User: The target is cysteine proteinase inhibitor 8 from Striga asiatica: MSCCGSSSSCSVGSSGRVPWKPILKPRDSKVVGFGKFAASEYSKTMASNNEYLDFKSVTQGATRQVGSRLYVWIEIRARDLGHGGSTDRWRMDLYEEGGEKYLTSATKINN

The starting antibody Fv, numbered sequentially along each chain, is: VH: QVQLVQSGGGVVQPGRSLKLSCLASGYSVGLHYMNWVKQRPGRGLEWIGRIHFGIDDTHYNQDFKDRFTISRDKSKNTLYLQMNSLRPEDTAVYYCARVGLFGLEDWGQGTLVTVSS VL: DIQMTQSPSTLSASVGDRVTITCKASENIYNQLSWYQQKPGKAPKLLIYGASKLQTGVPSRFSGSGSGTDFTLTISSLQPDDFATYYCGQYDFESTTFGQGTKVEVK

In silico complex, binder last:
């Protein structure tokens, strides 16, 4: 962008998206609620594969409000009750809109 | 593992339509966004859009939204790209790709579309 | 829209050289950046995700660094198999944006 410091009509429309806001309080009840939702939705979707996540905590994440939709990504610790019971880190992507939550991605983080 | 097998390409005349397919297997298809990416000969990668396979949540690059439609068939684990009113500049290889951790982790083999008279 | 500016566009190198490719985002994208390798006639292949994490099967001579807006892909000792085009790419729920690519070719 060549518009730094200008007060004239500068084309910033392509860079006007809302930035991600880091989650500063991962133990906050709303943030924990996102983690519990993600683990529960994963488990319901993956029940046919005997995969059940027992939510432990949120370790980090960020949110981004775009219009009526709140996008959330979080890293959670969760125990896989169906396969050996190890606690692993998971990246969970979701959004909230109209009071409803939707899990959009769930990936175990490999080392 | 993960396999993304593409089909549906070919040579078509300008103004015609074409529907590309991408068959997905080897992962929890209903838990991921799937993408289409365009690459013109000798050019870079251009993102077309994505759809979440389990939720009807679709996002487009505005340059393609007028003529291209992304859809999926959950019963067939198949992603589609409907391309309408094709132009010579739509001549490209088209890839489907699965989003993973911060990126497009798995890619199909690509489908060549040639738009010429 | 996030814009990704990659440099250089073309890079001539010899086997054994240290190669550095840079990618700059138009705004803070934290660590939401990946690097891809593409050889002629092949689909792109993910090399690095989360700015610095090596994808399974990627040789350790590849490394990624950076956060925020400035990112670097480094090949510590170029091998014959590494002559290819490299792309950076940013993921967001609403969009994905690629850099224009860097062709690494034989000097």
């Amino acid at each position: 962008m060549s518009c730094c410091g200008s007060s004239s009509s500068c084309s910033v429309g392509s860079s006007g998206r809302v930035p991600w806001k880091p989650i500063l309080k991962p133990r906050d009840s709303k943030v924990v609620g996102f983690g519990k939702f993600a683990a529960s939705e994963y488990s319901k979707t993956m029940a046919s594969n005997n995969e059940y996540l027992d939510f432990k905590s949120v370790t980090q994440g960020a949110t981004r409000q775009v219009g009526s939709r709140l996008y959330v990504w979080i890293e959670i610790r969760a125990r896989d009750l169906g396969h050996g019971g190890s606690t692993d880190r998971w990246r969970m992507d979701l959004y909230e809109e109209g009071g409803e939550k939707y899990l959009t991605s769930a990936t175990k983080i490999n080392n | 593992q993960v396999q993304l097998v593409q089909s549906g390409g070919g040579v078509v005349q300008p103004g015609r339509s074409l529907k590309l397919s991408c068959l997905a297997s080897g992962y929890s298809v209903g838990l991921h966004y799937m993408n289409w990416v365009k690459q013109r000969p000798g050019r870079g990668l251009e993102w077309i859009g994505r759809i979440h396979f389990g939720i009807d949540d679709t996002h487009y690059n505005q340059d393609f939204k007028d003529r291209f439609t992304i859809s999926r068939d959950k019963s067939k684990n198949t992603l589609y790209l409907q391309m309408n009113s094709l132009r010579p500049e739509d001549t490209a290889v088209y890839y489907c790709a699965r989003v993973g951790l911060f990126g497009l982790e798995d890619w199909g083999q690509g489908t060549l579309v040639t738009v010429s008279s | 829209d996030i814009q990704m500016t990659q440099s250089p566009s073309t890079l001539s190198a010899s086997v054994g050289d240290r190669v550095t490719i840079t990618c700059k985002a138009s705004e803070n994208i934290y660590n939401q950046l990946s690097w891809y390798q593409q050889k002629p006639g092949k689909a792109p292949k993910l090399l690095i995700y989360g700015a610095s994490k090596l994808q399974t099967g990627v040789p350790s001579r590849f490394s990624g660094s950076g956060s925020g807006t400035d990112f670097t892909l480094t090949i510590s000792s170029l091998q014959p198999d590494d002559f290819a085009t490299y792309y950076c790419g940013q993921y967001d729920f609403e969009s994905t944006t690629f850099g224009q690519g860097t062709k690494v070719e034989v000097k």

Reply: All structures and binding effects discussed here are predicted, not measured.

User: The first mutant has heavy-chain Y to F at position 33 and light-chain Y to R at position 49. Y33 rests against target T104, while framework Y49 has no steady contact. Upgrade or downgrade?

Reply: A large predicted downgrade. No reliable bound structure emerges, so the lost hydroxyl and the added charge both remain suspects.

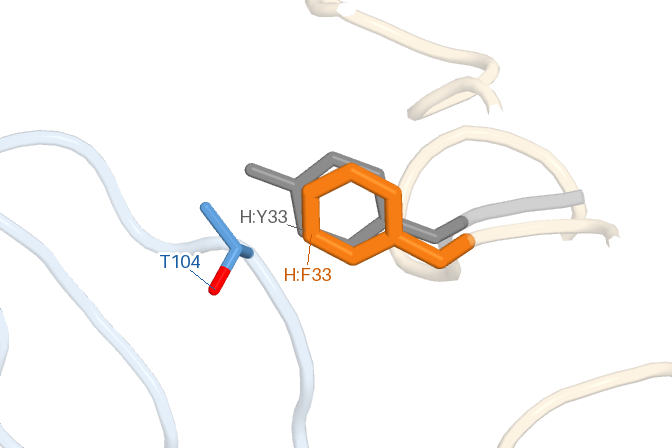
Heavy-chain Y to F at position 33 beside target T104, with the old side chain gray, the new orange and the target blue. Dashes in these pictures mark polar contacts in a single prediction; the description keeps to bonds found in a majority of the models.

User: Next come heavy-chain D to S at position 57 and light-chain Y to R at position 30. D57 forms a salt bridge with target R69; Y30 touches target W20 and P22 and hydrogen-bonds to the W20 backbone. Is binding tighter?

Reply: No, it is predicted to be far weaker, with no dependable placement. Losing the charge pair or the aromatic packing could be responsible.

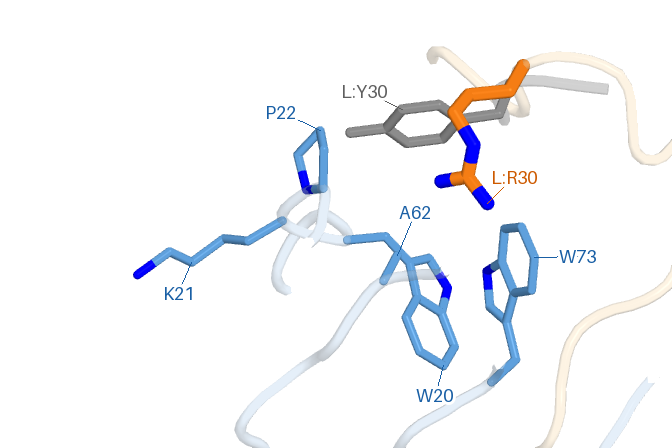
Light-chain Y to R at position 30 near target W20, P22 and W73.

User: Do heavy-chain L to M at position 31 and Y to L at position 33 reduce binding? L31 lies against the target's helical Y42, T45 and M46, and Y33 against T104.

Reply: Yes, predicted binding falls sharply. The complex is too uncertain to read, though leucine's branched shape or tyrosine's ring may matter.

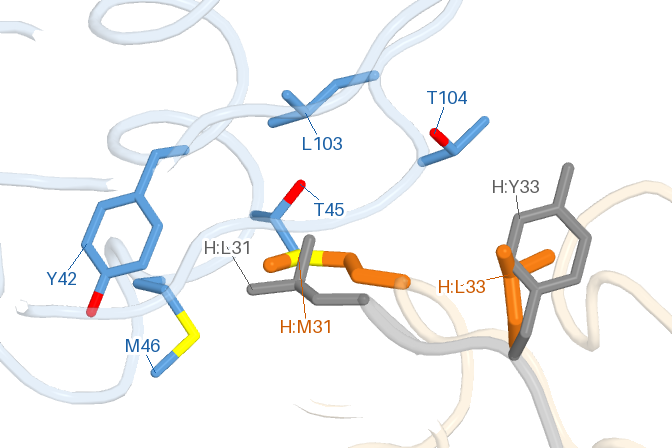
Heavy-chain L to M at position 31 and Y to L at position 33, overlaid on the earlier pose near target Y42, M46 and T104.

User: What do heavy-chain M to L at position 34 and G to L at position 100 do? Neither original residue steadily contacts the target.

Reply: They greatly strengthen predicted binding, and both carry forward. L34 has no steady contact, and L100 only grazes target S105 and T107. Elsewhere, heavy-chain H32 gains packing with target S105 and heavy-chain I55 with Y95, while heavy-chain L101 loses I109. Either mutation may help indirectly by shaping the loops.

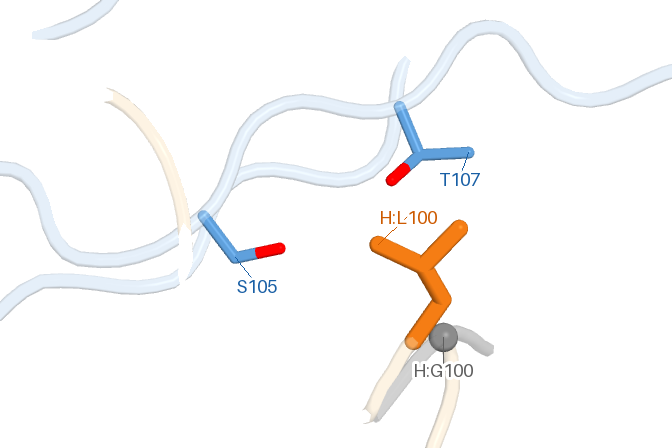
Heavy-chain G to L at position 100 beside target S105 and T107.

User: Before I order heavy-chain H to K at position 52 with F to Y at position 102, do they hurt? H52 touches target T104 and hydrogen-bonds to its backbone; F102 meets target R91.

Reply: Yes, modelled binding suffers badly, leaving no trustworthy arrangement. Lysine may miss histidine's hydrogen bond, or the added hydroxyl may fit poorly.

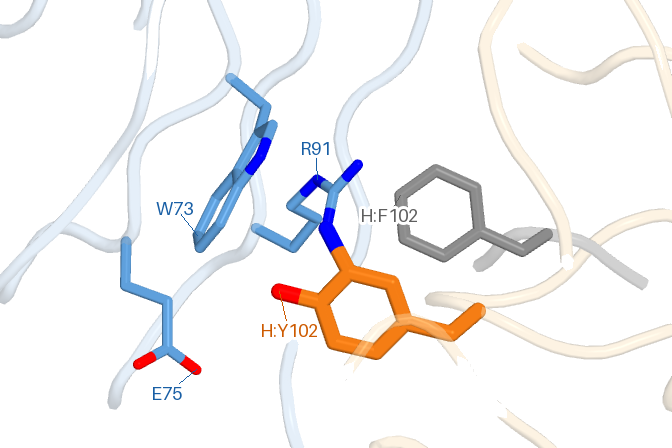
Heavy-chain F to Y at position 102 near target W73, E75 and R91.

User: Are heavy-chain D to N at position 57 and L to T at position 100 likely to strengthen binding? D57 pairs with target R69 and touches Y95; L100 brushes target S105 and T107.

Reply: No, they are expected to weaken it greatly, and the new contacts are uncertain. Asparagine keeps aspartate's size without its charge, which may matter, but threonine could also unsettle its loop.

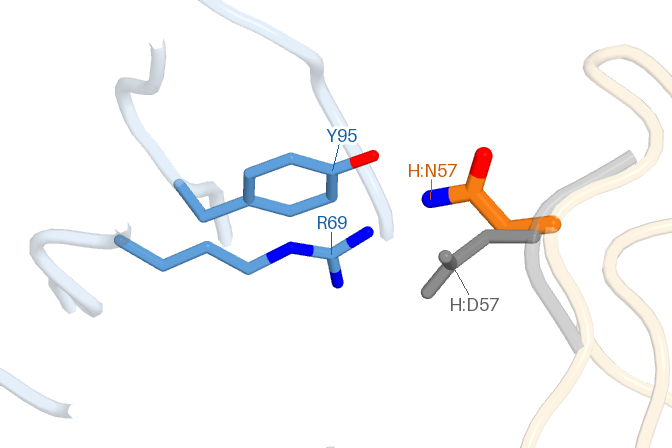
Heavy-chain D to N at position 57, overlaid on the earlier pose near target R69 and Y95.

User: Take heavy-chain S to N at position 28 and light-chain Y to F at position 30. S28 touches target M46; Y30 contacts target W20 and bonds to its backbone. Upgrade or downgrade?

Reply: A predicted downgrade. Both new residues keep those partners, but the backbone hydrogen bond disappears, as does heavy-chain H32's packing with target S105. These losses, with nothing gained, may explain it.

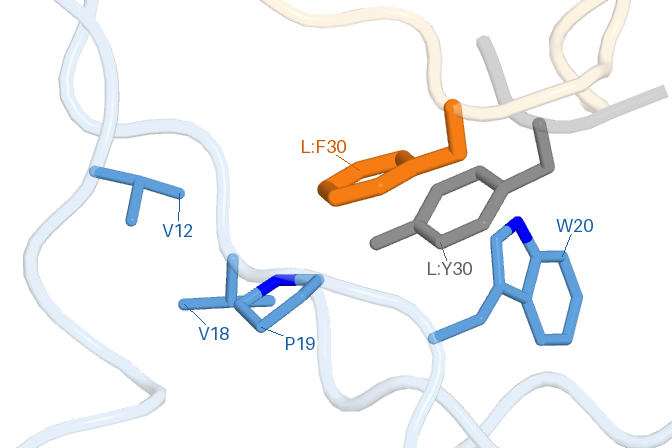
Light-chain Y to F at position 30 near target P19 and W20.

User: Do heavy-chain L to F at position 31 and H to Y at position 32 tighten binding? L31 meets target Y42, T45 and M46; H32 hydrogen-bonds to target S105.

Reply: No, computed binding is much weaker. F31 keeps the helix contacts and adds target L103, but Y32 merely skims T104, and heavy-chain S28 loses M46. The larger rings may crowd this loop, costing the S105 bond.

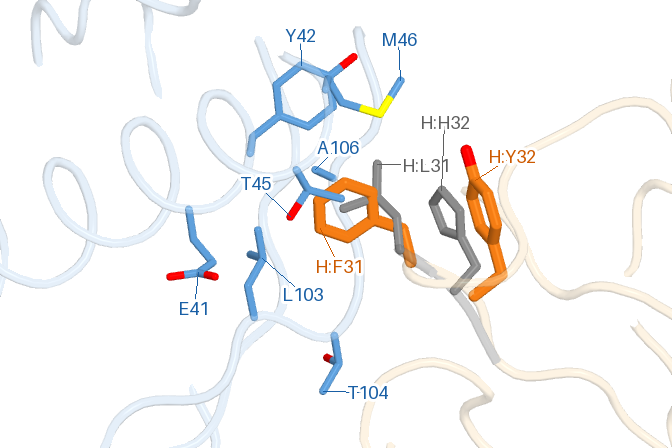
Heavy-chain L to F at position 31 and H to Y at position 32 near target Y42, M46, L103 and T104.

User: Do heavy-chain H to T at position 32 and L to E at position 101 reduce binding? H32 bonds to target S105; L101 lies against target R91 and T107.

Reply: Yes, predicted binding drops. T32 only grazes target T104, and E101 hardly reaches R91 or T107, forming no salt bridge. The lost bond and packing probably outweigh contacts gained elsewhere.

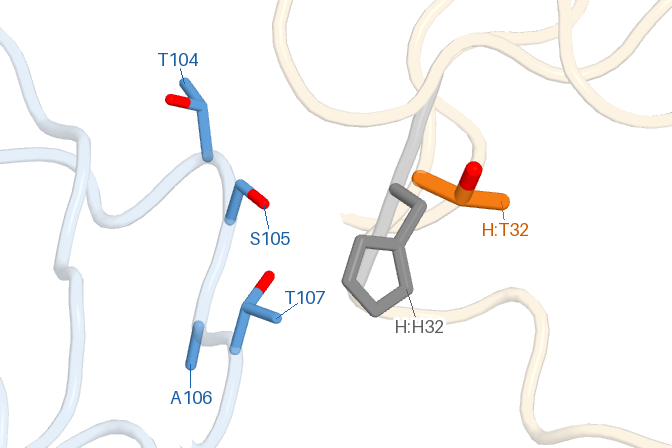
Heavy-chain H to T at position 32 near target T104 and S105.

User: What about heavy-chain D to G at position 57 with light-chain E to A at position 27? The originals form salt bridges with target R69 and R17, respectively.

Reply: They severely weaken modelled binding, and no credible complex results. Removing partners for both arginines is a plausible cause.

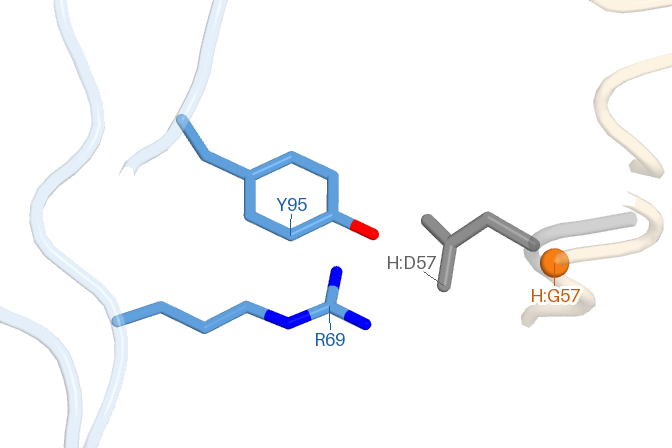
Heavy-chain D to G at position 57, overlaid on the earlier pose near target R69 and Y95.

User: Before ordering heavy-chain L to K at position 31 with light-chain Y to F at position 30, should I expect harm? L31 contacts the target helix, and Y30 target W20.

Reply: Yes, predicted binding suffers heavily, with the placement unresolved. Lysine's charge probably suits the largely nonpolar helix patch poorly, though its effect is not isolated.

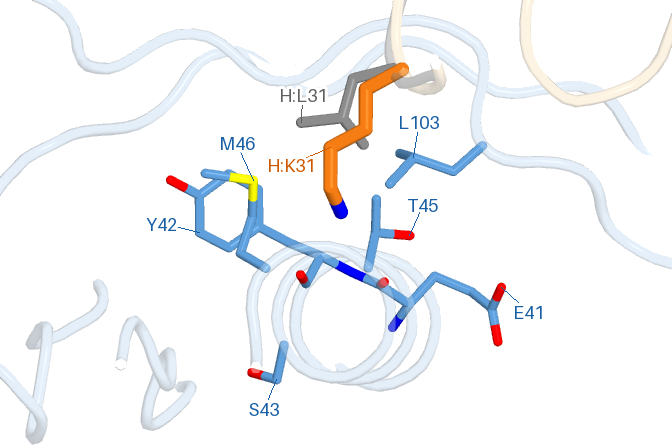
Heavy-chain L to K at position 31, overlaid on the earlier pose near target Y42, T45 and M46.

User: Are light-chain Y to F at position 30 and E to V at position 94 likely to strengthen binding? Y30 touches and hydrogen-bonds to target W20, as E94 does to target Y71.

Reply: Yes, the prediction improves, making this the best design so far. Both hydrogen bonds go, but F30 nestles among target W20, P22, A62 and W73, and V94 retains Y71. Heavy-chain H32 also gains target A106. Broader nonpolar packing may explain the gain; F30 lacks that reach when paired with heavy-chain N28.

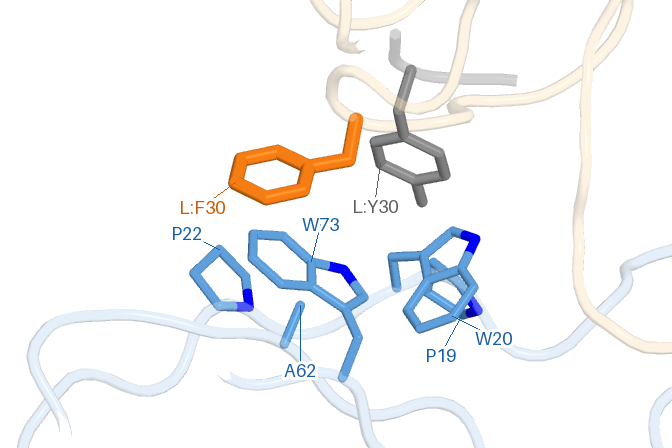
Light-chain Y to F at position 30 among target W20, P22, A62 and W73.

User: Now take heavy-chain L to F at position 31 and light-chain F to Y at position 30. L31 meets the target helix, and F30 the patch around target W20. Upgrade or downgrade?

Reply: A computed downgrade. F31 adds target L103, but Y30 misses W73, and heavy-chain H32 loses A106. Either the added bulk or the restored hydroxyl may disturb the fit.

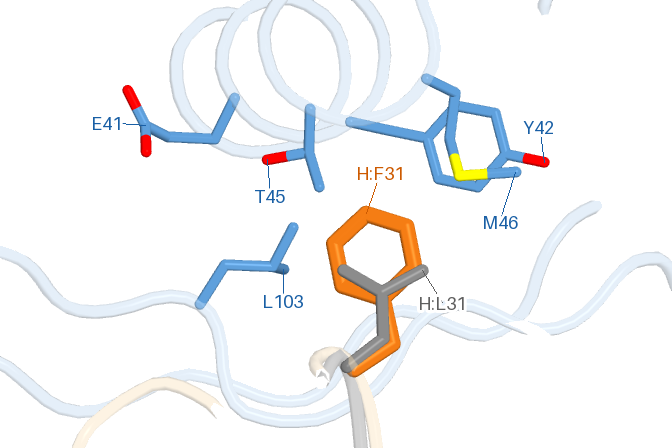
Heavy-chain L to F at position 31 near target Y42, M46 and L103.

User: Is binding tighter with heavy-chain L to K at position 31 and light-chain K to N at position 53? L31 touches target Y42, T45 and M46; K53 has no steady contact.

Reply: No, it is predicted to be far weaker, without a reliable structure. Both mutants carrying K31 fare badly, suggesting that this charge is unwelcome.

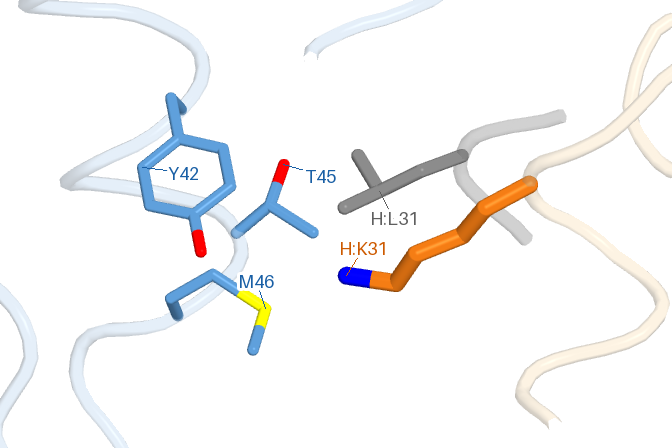
Heavy-chain L to K at position 31 beside target Y42, T45 and M46.

User: Do heavy-chain I to L at position 55 and L to A at position 101 reduce binding? I55 touches target Y95; L101 touches target R91 and T107.

Reply: Yes, modelled binding declines. L55 trades target Y95 for Y102, while A101 keeps R91 but seems too short for T107. Either loss could contribute.

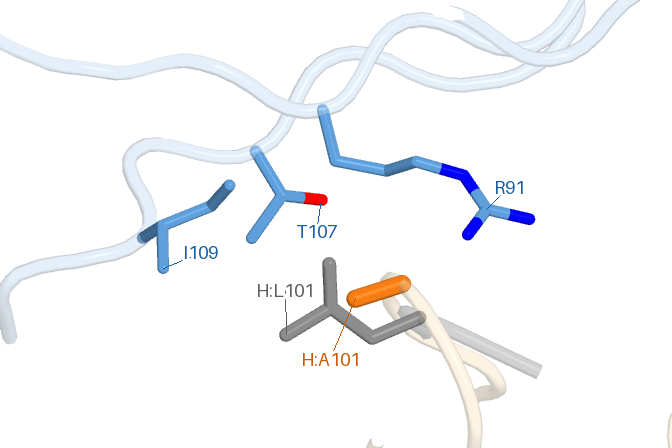
Heavy-chain L to A at position 101 near target R91, T107 and I109.

User: What does heavy-chain I to L at position 55 do alongside light-chain V to E at position 94? I55 meets target Y95, and V94 target Y71.

Reply: The pair weakens predicted binding. L55 again shifts to target Y102, while E94 touches V66 and Y71 and hydrogen-bonds to Y71. Isoleucine's shape may fit better, or burying glutamate may cost more than its bond returns.

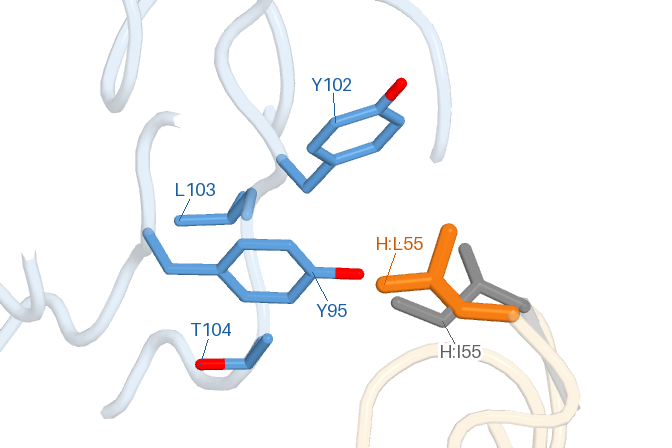
Heavy-chain I to L at position 55 near target Y95 and Y102.

User: Which design is best overall?

Reply: It combines heavy-chain M to L at position 34 and G to L at position 100 with light-chain Y to F at position 30 and E to V at position 94. Predicted to bind far better than the start, it reads: VH: QVQLVQSGGGVVQPGRSLKLSCLASGYSVGLHYLNWVKQRPGRGLEWIGRIHFGIDDTHYNQDFKDRFTISRDKSKNTLYLQMNSLRPEDTAVYYCARVLLFGLEDWGQGTLVTVSS VL: DIQMTQSPSTLSASVGDRVTITCKASENIFNQLSWYQQKPGKAPKLLIYGASKLQTGVPSRFSGSGSGTDFTLTISSLQPDDFATYYCGQYDFVSTTFGQGTKVEVK

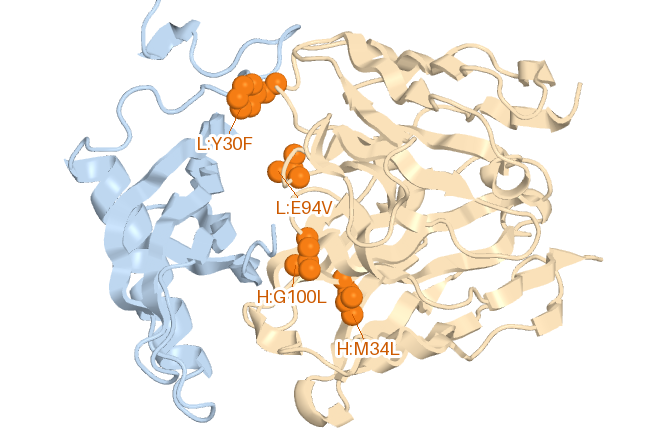
The final complex, with the target pale blue, the binder pale orange and the mutated side chains as orange spheres.

User: What does this target want from a binder?

Reply: The predictions favor well-fitted nonpolar side chains: heavy-chain L31 on the target helix, I55 on target Y95, and L101 and F102 along target R91, with light-chain F30, F93 and V94 around target W20, Y71 and W73. Heavy-chain L34 and L100 are favored together, perhaps as loop support.

They also favor acids facing the target's arginines, with heavy-chain D57 at R69, light-chain E27 at R17, and light-chain D92 at R17 and R64. Heavy-chain H32 and H52 supply hydrogen bonds to target S105 and T104, beside the ring of heavy-chain Y33.

Because every mutant pairs two mutations, individual preferences remain inferences. Within that limit, the predictions argue against charge or extra bulk at heavy-chain position 31, removing the acid at 57, shrinking or charging 101, and replacing those histidines or Y33.